# A helical minibinder against an anti-sigma factor antagonist

The surface covered by this binder is mostly helical, a hydrophobic patch of valines and leucines with lysines and arginines around its rim. It belongs to an anti-sigma factor antagonist from a Nitrospinota bacterium. The 64-residue minibinder meets it with its second and third helices and the loop between them.

Target sequence: MKCETRKVGNVTIFGIVGDVVFSHLNEIRETIKKEMAEATTNKFLLDLTKVGMIDSAGVGFIVSVYKTVLSNKGSFALINPNEAVESVLQTVGLTRLFKVFESEDEAIKAI

Starting binder sequence: SKLLKAMAKAQEKINKKAHTREEAQRISRKTTEEYIEEGEDDDDDDDIYLFQYLFQLILRKFNN

Predicted structure:
Amino acid sequence: MKCETRKVGNVTIFGIVGDVVFSHLNEIRETIKKEMAEATTNKFLLDLTKVGMIDSAGVGFIVSVYKTVLSNKGSFALINPNEAVESVLQTVGLTRLFKVFESEDEAIKAI
Amino acid sequence: SKLLKAMAKAQEKINKKAHTREEAQRISRKTTEEYIEEGEDDDDDDDIYLFQYLFQLILRKFNN
Repeated sequence: MKCETRKVGNVTIFGIVGDVVFSHLNEIRETIKKEMAEATTNKFLLDLTKVGMIDSAGVGFIVSVYKTVLSNKGSFALINPNEAVESVLQTVGLTRLFKVFESEDEAIKAI
Repeated sequence: SKLLKAMAKAQEKINKKAHTREEAQRISRKTTEEYIEEGEDDDDDDDIYLFQYLFQLILRKFNN
């Protein structure tokens, strides 16, 4: 699993590749924490297009990122979660907590 | 103890007040919102533990 960070204007986008599950979280967590700490902007997107599966630990990770963004008065949204990812969010009752967009372009315009 | 407070609150409310899965999911979301509003913790693992707990709590009660 890996994270591909990119910038479009004043928006930082974390592209996750692979499954967001408990055994993989250490690799992503350190990268994203570093990038958020070094960012000069407060607009962040988590691109889930290449994520196949998430577990409940992965949901906790997403909430942790969201908390950090909110504590700096920033904006956060998800891009393109698949049905499996949405199902896990639904199970814990978080379907409406995050803004969700189907494409990067839509997310950038809204955030 | 922010984690333990959130877990205990969710357990009590879901076990005693949630009669459907949708009600439990609404309680879980409210617990999450309150947990977030109480501020950032330095311990990143607590968020993971909370949502593992919430997931299991709801599944144990309603996923049969």

All structures and effects here come from computational prediction, and real binding may differ. Each round makes substitutions in the parent, the best binder so far, and is compared with it.

## The hydrophobic patch and its charged rim

Round 1 pairs D44T with Q52M, and predicted affinity falls sharply. In the parent's third helix, Asp44 forms a salt bridge with target Lys33, and Gln52 rests against target Ser56 and Ala57. Threonine cannot supply that negative charge, and methionine gives up a polar amide. The variant has no reliable pose, and either substitution could be responsible.

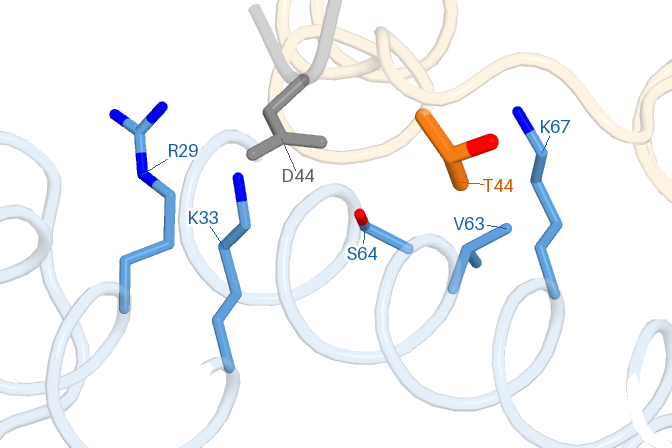
D44T near target Arg29, Lys33 and Ser64, with the variant overlaid on the parent's pose, the old side chain gray, the new one orange and target residues blue. Each close-up shows one of several predicted models, with close polar atoms joined by dashes; the description keeps to bonds found in a majority of the models.

In round 2, T32V alone is predicted to weaken binding greatly. Valine resembles threonine with a methyl replacing the hydroxyl, and both pack from the second helix against target Leu94. Elsewhere, binder Asp47 loses its hydrogen bond to target Ser64. The local contacts do not explain so large a drop.

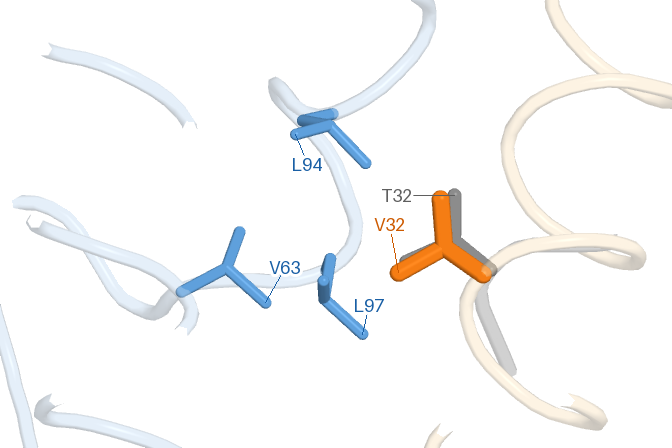
T32V beside target Val63, Leu94 and Leu97.

Round 3 brings E40L and Q52E, and predicted affinity holds steady. Glu40, in the binder's loop, only grazes target Lys67 and Ser71, and leucine finds no lasting contact. Glu52 has glutamine's shape and keeps its packing on target Ser56 and Ala57, which may be why the added charge is tolerated. The parent stays.

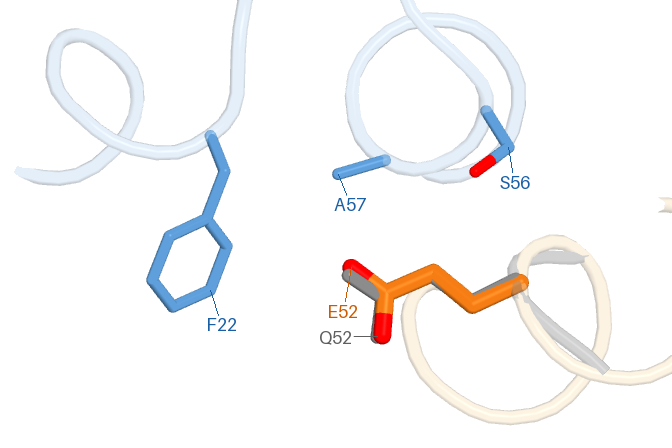
Q52E beside target Phe22, Ser56 and Ala57.

With F51W in round 4, predicted affinity drops steeply. Binder Phe51 lies at the center of the patch, against target Val59, Gly60, Val63 and Leu94. The tryptophan variant cannot be placed with confidence, and a plausible inference is that its double ring is too bulky for this site.

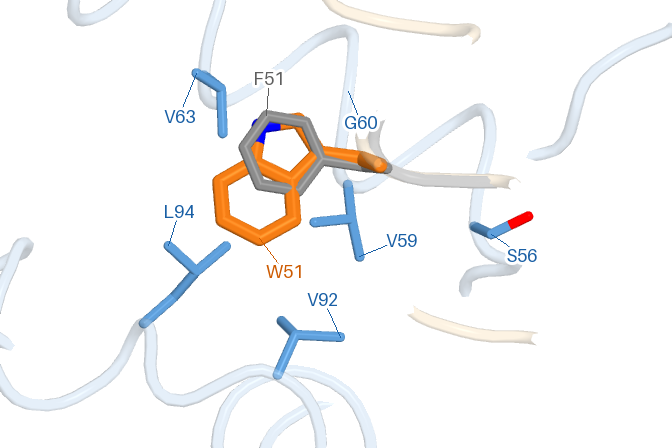
F51W among target Val59, Gly60, Val63 and Leu94.

## The loop and the flanking helices

Round 5 combines K2E and E40N, leaving predicted affinity about the same. Lys2, in the binder's first helix, lies near target Lys67, so glutamate removes a pairing of like charges but makes no steady contact itself. Neither does Asn40, and binder Ile48 loses touch with target Phe22. Neither substitution is kept.

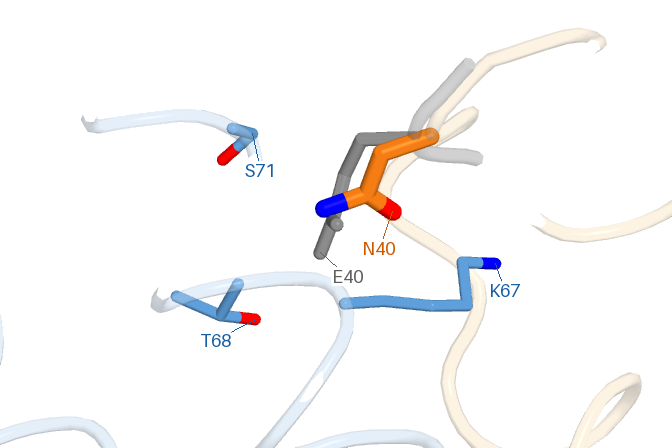
E40N near target Lys67, Thr68 and Ser71.

K13L and D41S, in round 6, are predicted to strengthen binding. Binder position 13, in the first helix, has no steady target contact with either residue, and loop position 41 just brushes target Lys67 before and after. The contacts leave the gain unexplained, though trimming the binder's acidic stretch might alter the loop. Both substitutions enter the parent.

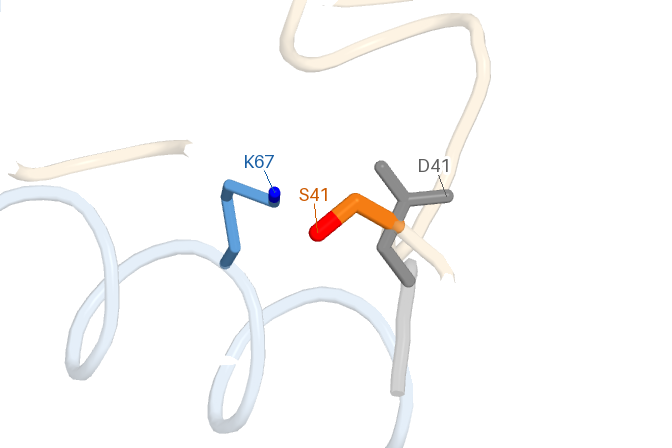
D41S near target Lys67.

Round 7 introduces E33V and G39D, and predicted affinity falls a long way. Binder Glu33, in the second helix, lightly touches target Leu97, as loop residue Gly39 does target Lys67. No dependable pose emerges. Valine suits helices less well than glutamate, and aspartate restricts a backbone more than glycine, so either could disturb the binder's shape.

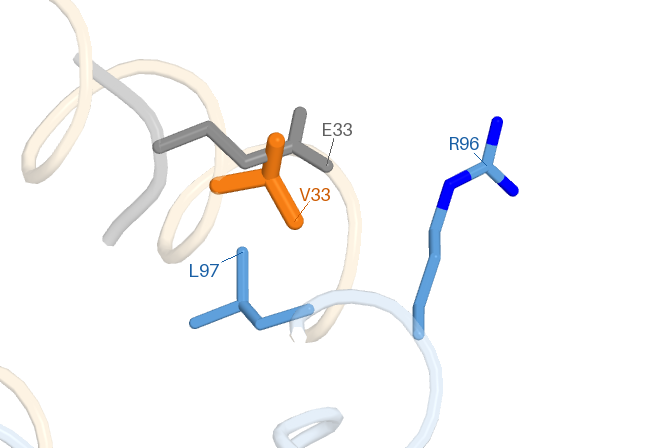
E33V near target Arg96 and Leu97.

In round 8, Q25R, Y35F and I36M together are predicted to weaken binding severely. All lie in the second helix. Arg25 trades glutamine's hydrogen bond to the target Gln90 backbone for bonds to target Ser87, Gln90 and Thr91. Phe35 loses tyrosine's slight contact with target Lys67, while Met36 leaves target Tyr66 and reaches Leu97.

The pose shifts, bringing binder Arg29 near the like charge of target Arg96. Binder Asp44 and Asp45 lose their salt bridges to target Lys33 and Arg29, and Asp47 its hydrogen bond to target Ser64. The new bonds apparently cannot make up for these losses.

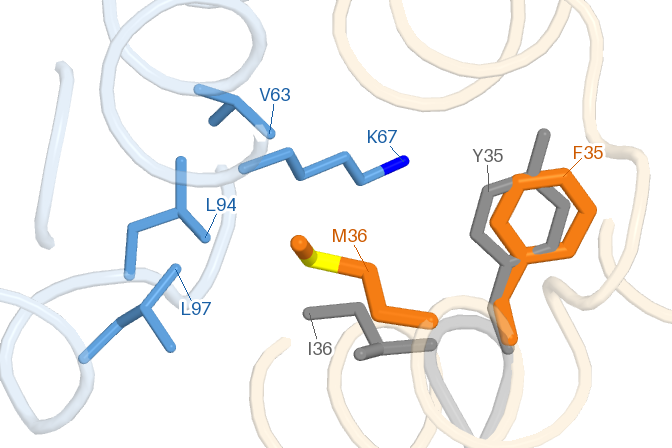
I36M and Y35F near target Val63, Lys67, Leu94 and Leu97, with the parent overlaid on the variant's pose.

Round 9 joins S28A with Q52K, and predicted affinity again falls heavily. The hydroxyl of binder Ser28 bonds to the backbone of target Val92, which alanine cannot do. Lys52 still packs on target Ser56 and Ala57, while binder Ile48 leaves target Phe22. The missing hydrogen bond is a reasonable suspect, but the added positive charge may also contribute.

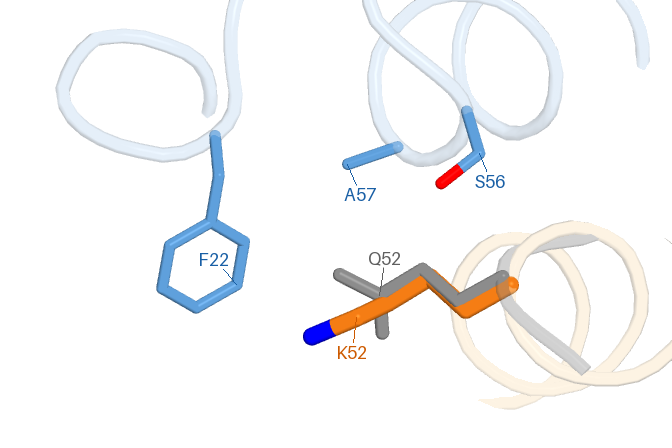
Q52K beside target Phe22, Ser56 and Ala57.

## The center of the patch and its borders

Q25V, F51L and F55Y make up round 10, which brings a large fall in predicted affinity. Valine cannot make binder Gln25's hydrogen bond to target Gln90, and leucine reshapes the central contact. Tyrosine adds a hydroxyl where binder Phe55 packs against target Ser56, Val88, Thr91 and Val92. With no trustworthy pose, these possible costs cannot be separated.

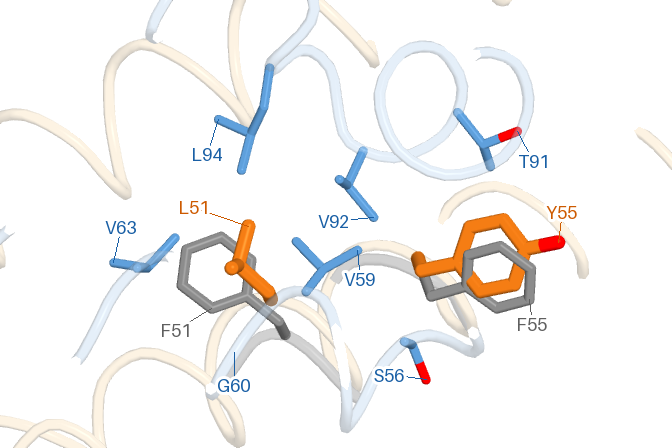
F51L and F55Y near target Val59, Val63, Thr91 and Val92, with the variant overlaid on the parent's pose.

Round 11 makes the single substitution R21V, and predicted affinity rises. Neither residue at this second-helix position touches the target steadily. However, binder Arg29 now packs on target Leu97, and binder Tyr35 on target Lys67. The effect seems indirect, perhaps through a change in how the helix settles. Val21 is carried forward.

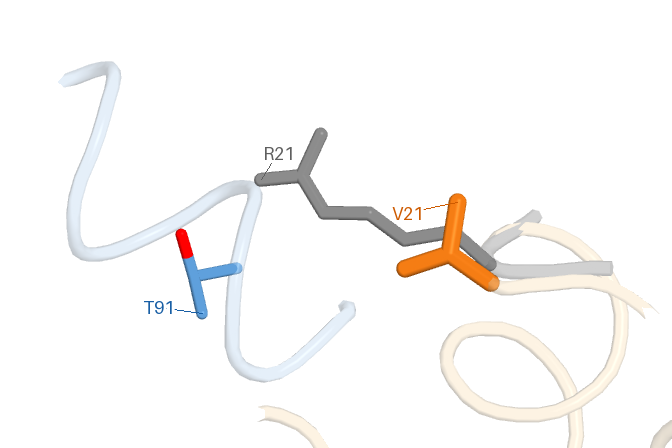
R21V near target Thr91.

In round 12, Q52D is predicted to weaken binding. Aspartate gains a hydrogen bond to target Ser56 but gives up glutamine's packing on Ser56 and Ala57. Since the longer glutamate was tolerated alongside E40L, the likelier problem is short reach rather than negative charge.

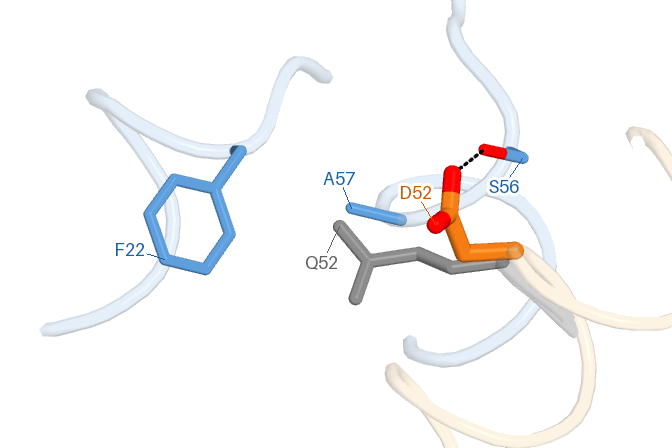
Q52D beside target Phe22, Ser56 and Ala57.

Round 13 groups I36V, D47N and I48P, and predicted affinity plunges. The smaller Val36 keeps target Lys67 but loses Val63 and Tyr66. Neutral Asn47 makes no steady contact, forfeiting aspartate's salt bridge to target Lys67 and hydrogen bond to Ser64. Pro48 retains target Ala57 but loses Phe22 and Leu25, and proline can distort a helix. Binder Asp44 also parts from target Lys33. Any of the substitutions could contribute.

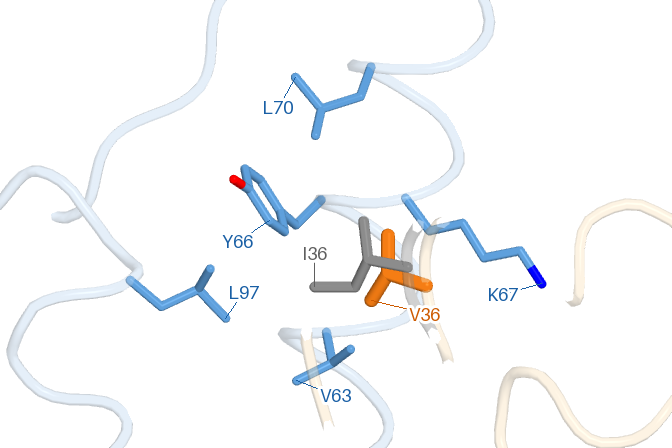
I36V beside target Val63, Tyr66 and Lys67.

K2L, G39S and F51V, in round 14, are predicted to strengthen binding. Leu2 has no steady target contact. Gly39 in this parent bonds to target Lys67 through its backbone, whereas Ser39 both hydrogen-bonds to that lysine and packs against it. Val51, though smaller than phenylalanine, still meets target Val59, Gly60, Val63 and Leu94.

Binder Gln25 gains a further hydrogen bond to target Gln90, Thr32 reaches target Val63, and Glu33 packs on target Leu97. Some contacts go, including those of binder Arg29 with target Leu97 and binder Tyr35 with target Lys67. A smaller central residue may let the second helix sit closer, but no substitution can be credited alone. All three join the parent.

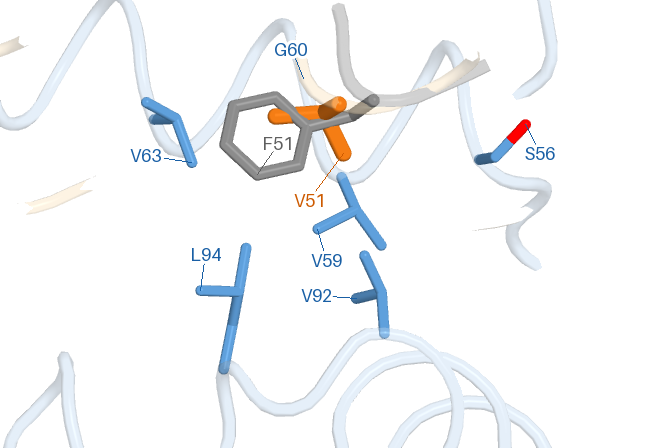
F51V among target Val59, Gly60, Val63 and Leu94.

## Around target Gln90, Val92 and Leu94

Round 15 tries Q25R with F55L, and predicted affinity falls. Arg25 keeps the hydrogen bond to the target Gln90 backbone but lacks glutamine's additional bond to that residue. Leu55 touches target Ser56, Thr91 and Val92 as phenylalanine does, yet binder Leu59 loses target Thr91. Poorer hydrogen bonding or looser packing could account for the decline.

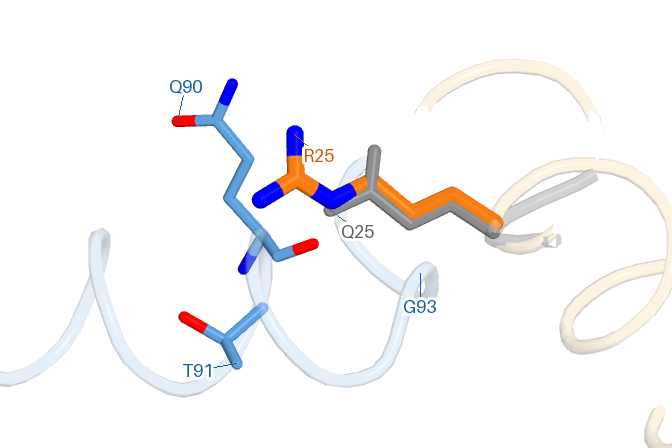
Q25R beside target Gln90, Thr91 and Gly93.

In round 16, S28W and D44T are predicted to weaken binding substantially. Trp28 packs on target Val92 and Leu94 but gives up serine's hydrogen bond to the Val92 backbone, and binder Thr32 and Val51 both lose Leu94, suggesting crowding. Thr44 packs on target Arg29 and bonds to Ser64, at the cost of aspartate's salt bridges to target Arg29 and Lys33.

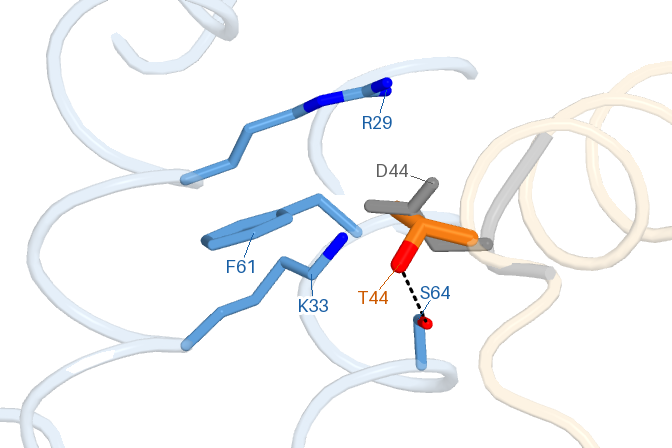
D44T among target Arg29, Lys33, Phe61 and Ser64.

Round 17 pairs A6L with T32V, and predicted affinity is essentially unchanged. Binder position 6, in the first helix, stays clear of the target. Val32 keeps threonine's packing on target Val63 and Leu94, while binder Ser39 stops packing on target Lys67. The contrast with round 2 suggests that the effect of T32V depends on the surrounding sequence. The parent is retained.

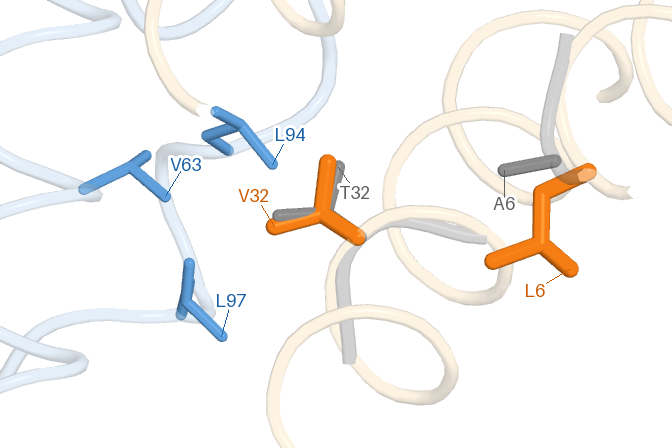
T32V and A6L, shown with target Val63, Leu94 and Leu97.

## The whole interface

The best design is the one from round 14, carrying K2L, K13L, R21V, G39S, D41S and F51V. Its interface is modelled with confidence, and its predicted affinity is far above that of the starting binder.

Final binder sequence: SLLLKAMAKAQELINKKAHTVEEAQRISRKTTEEYIEESESDDDDDDIYLVQYLFQLILRKFNN

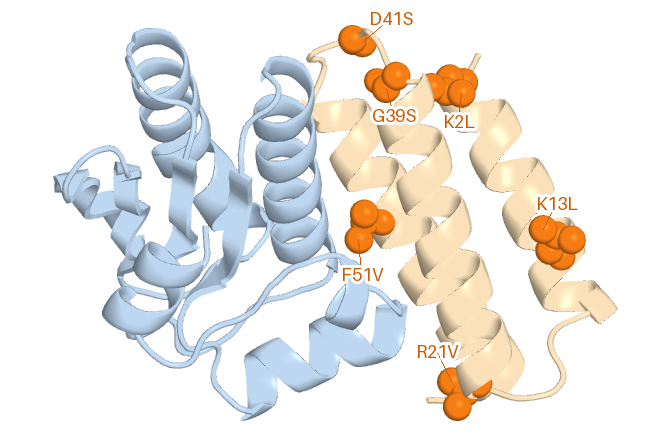
The final complex, with the target pale blue, the binder pale orange and side chains that differ from the start as orange spheres.

The predictions favor a hydrophobic center without excess bulk. Binder Val51 covers target Val59, Gly60, Val63 and Leu94, Ile36 meets target Val63 and Tyr66, and Ile48 lies on target Ala57, Gly60 and Phe61. Binder Phe55, Ile58 and Leu59 cover target Thr91 and Val92.

Around this center, they favor aspartates at binder positions 44, 45 and 47, facing target Arg29, Lys33 and Lys67, and serines at loop positions 39 and 41 beside Lys67. Binder Gln25 and Ser28 supply hydrogen bonds to the target backbone at Gln90 and Val92, and position 52 suits a side chain of glutamine's reach. Valine at binder position 21 appears to help indirectly.

The clearest substitutions to avoid are tryptophan at binder position 51 and aspartate at 52, while valine at 32 is risky. Designs that neutralize Asp44 or Asp47, replace Gln25, Ser28 or Ile36, or put proline at 48 also have lower predicted affinity, though those changes are only seen in combination with others.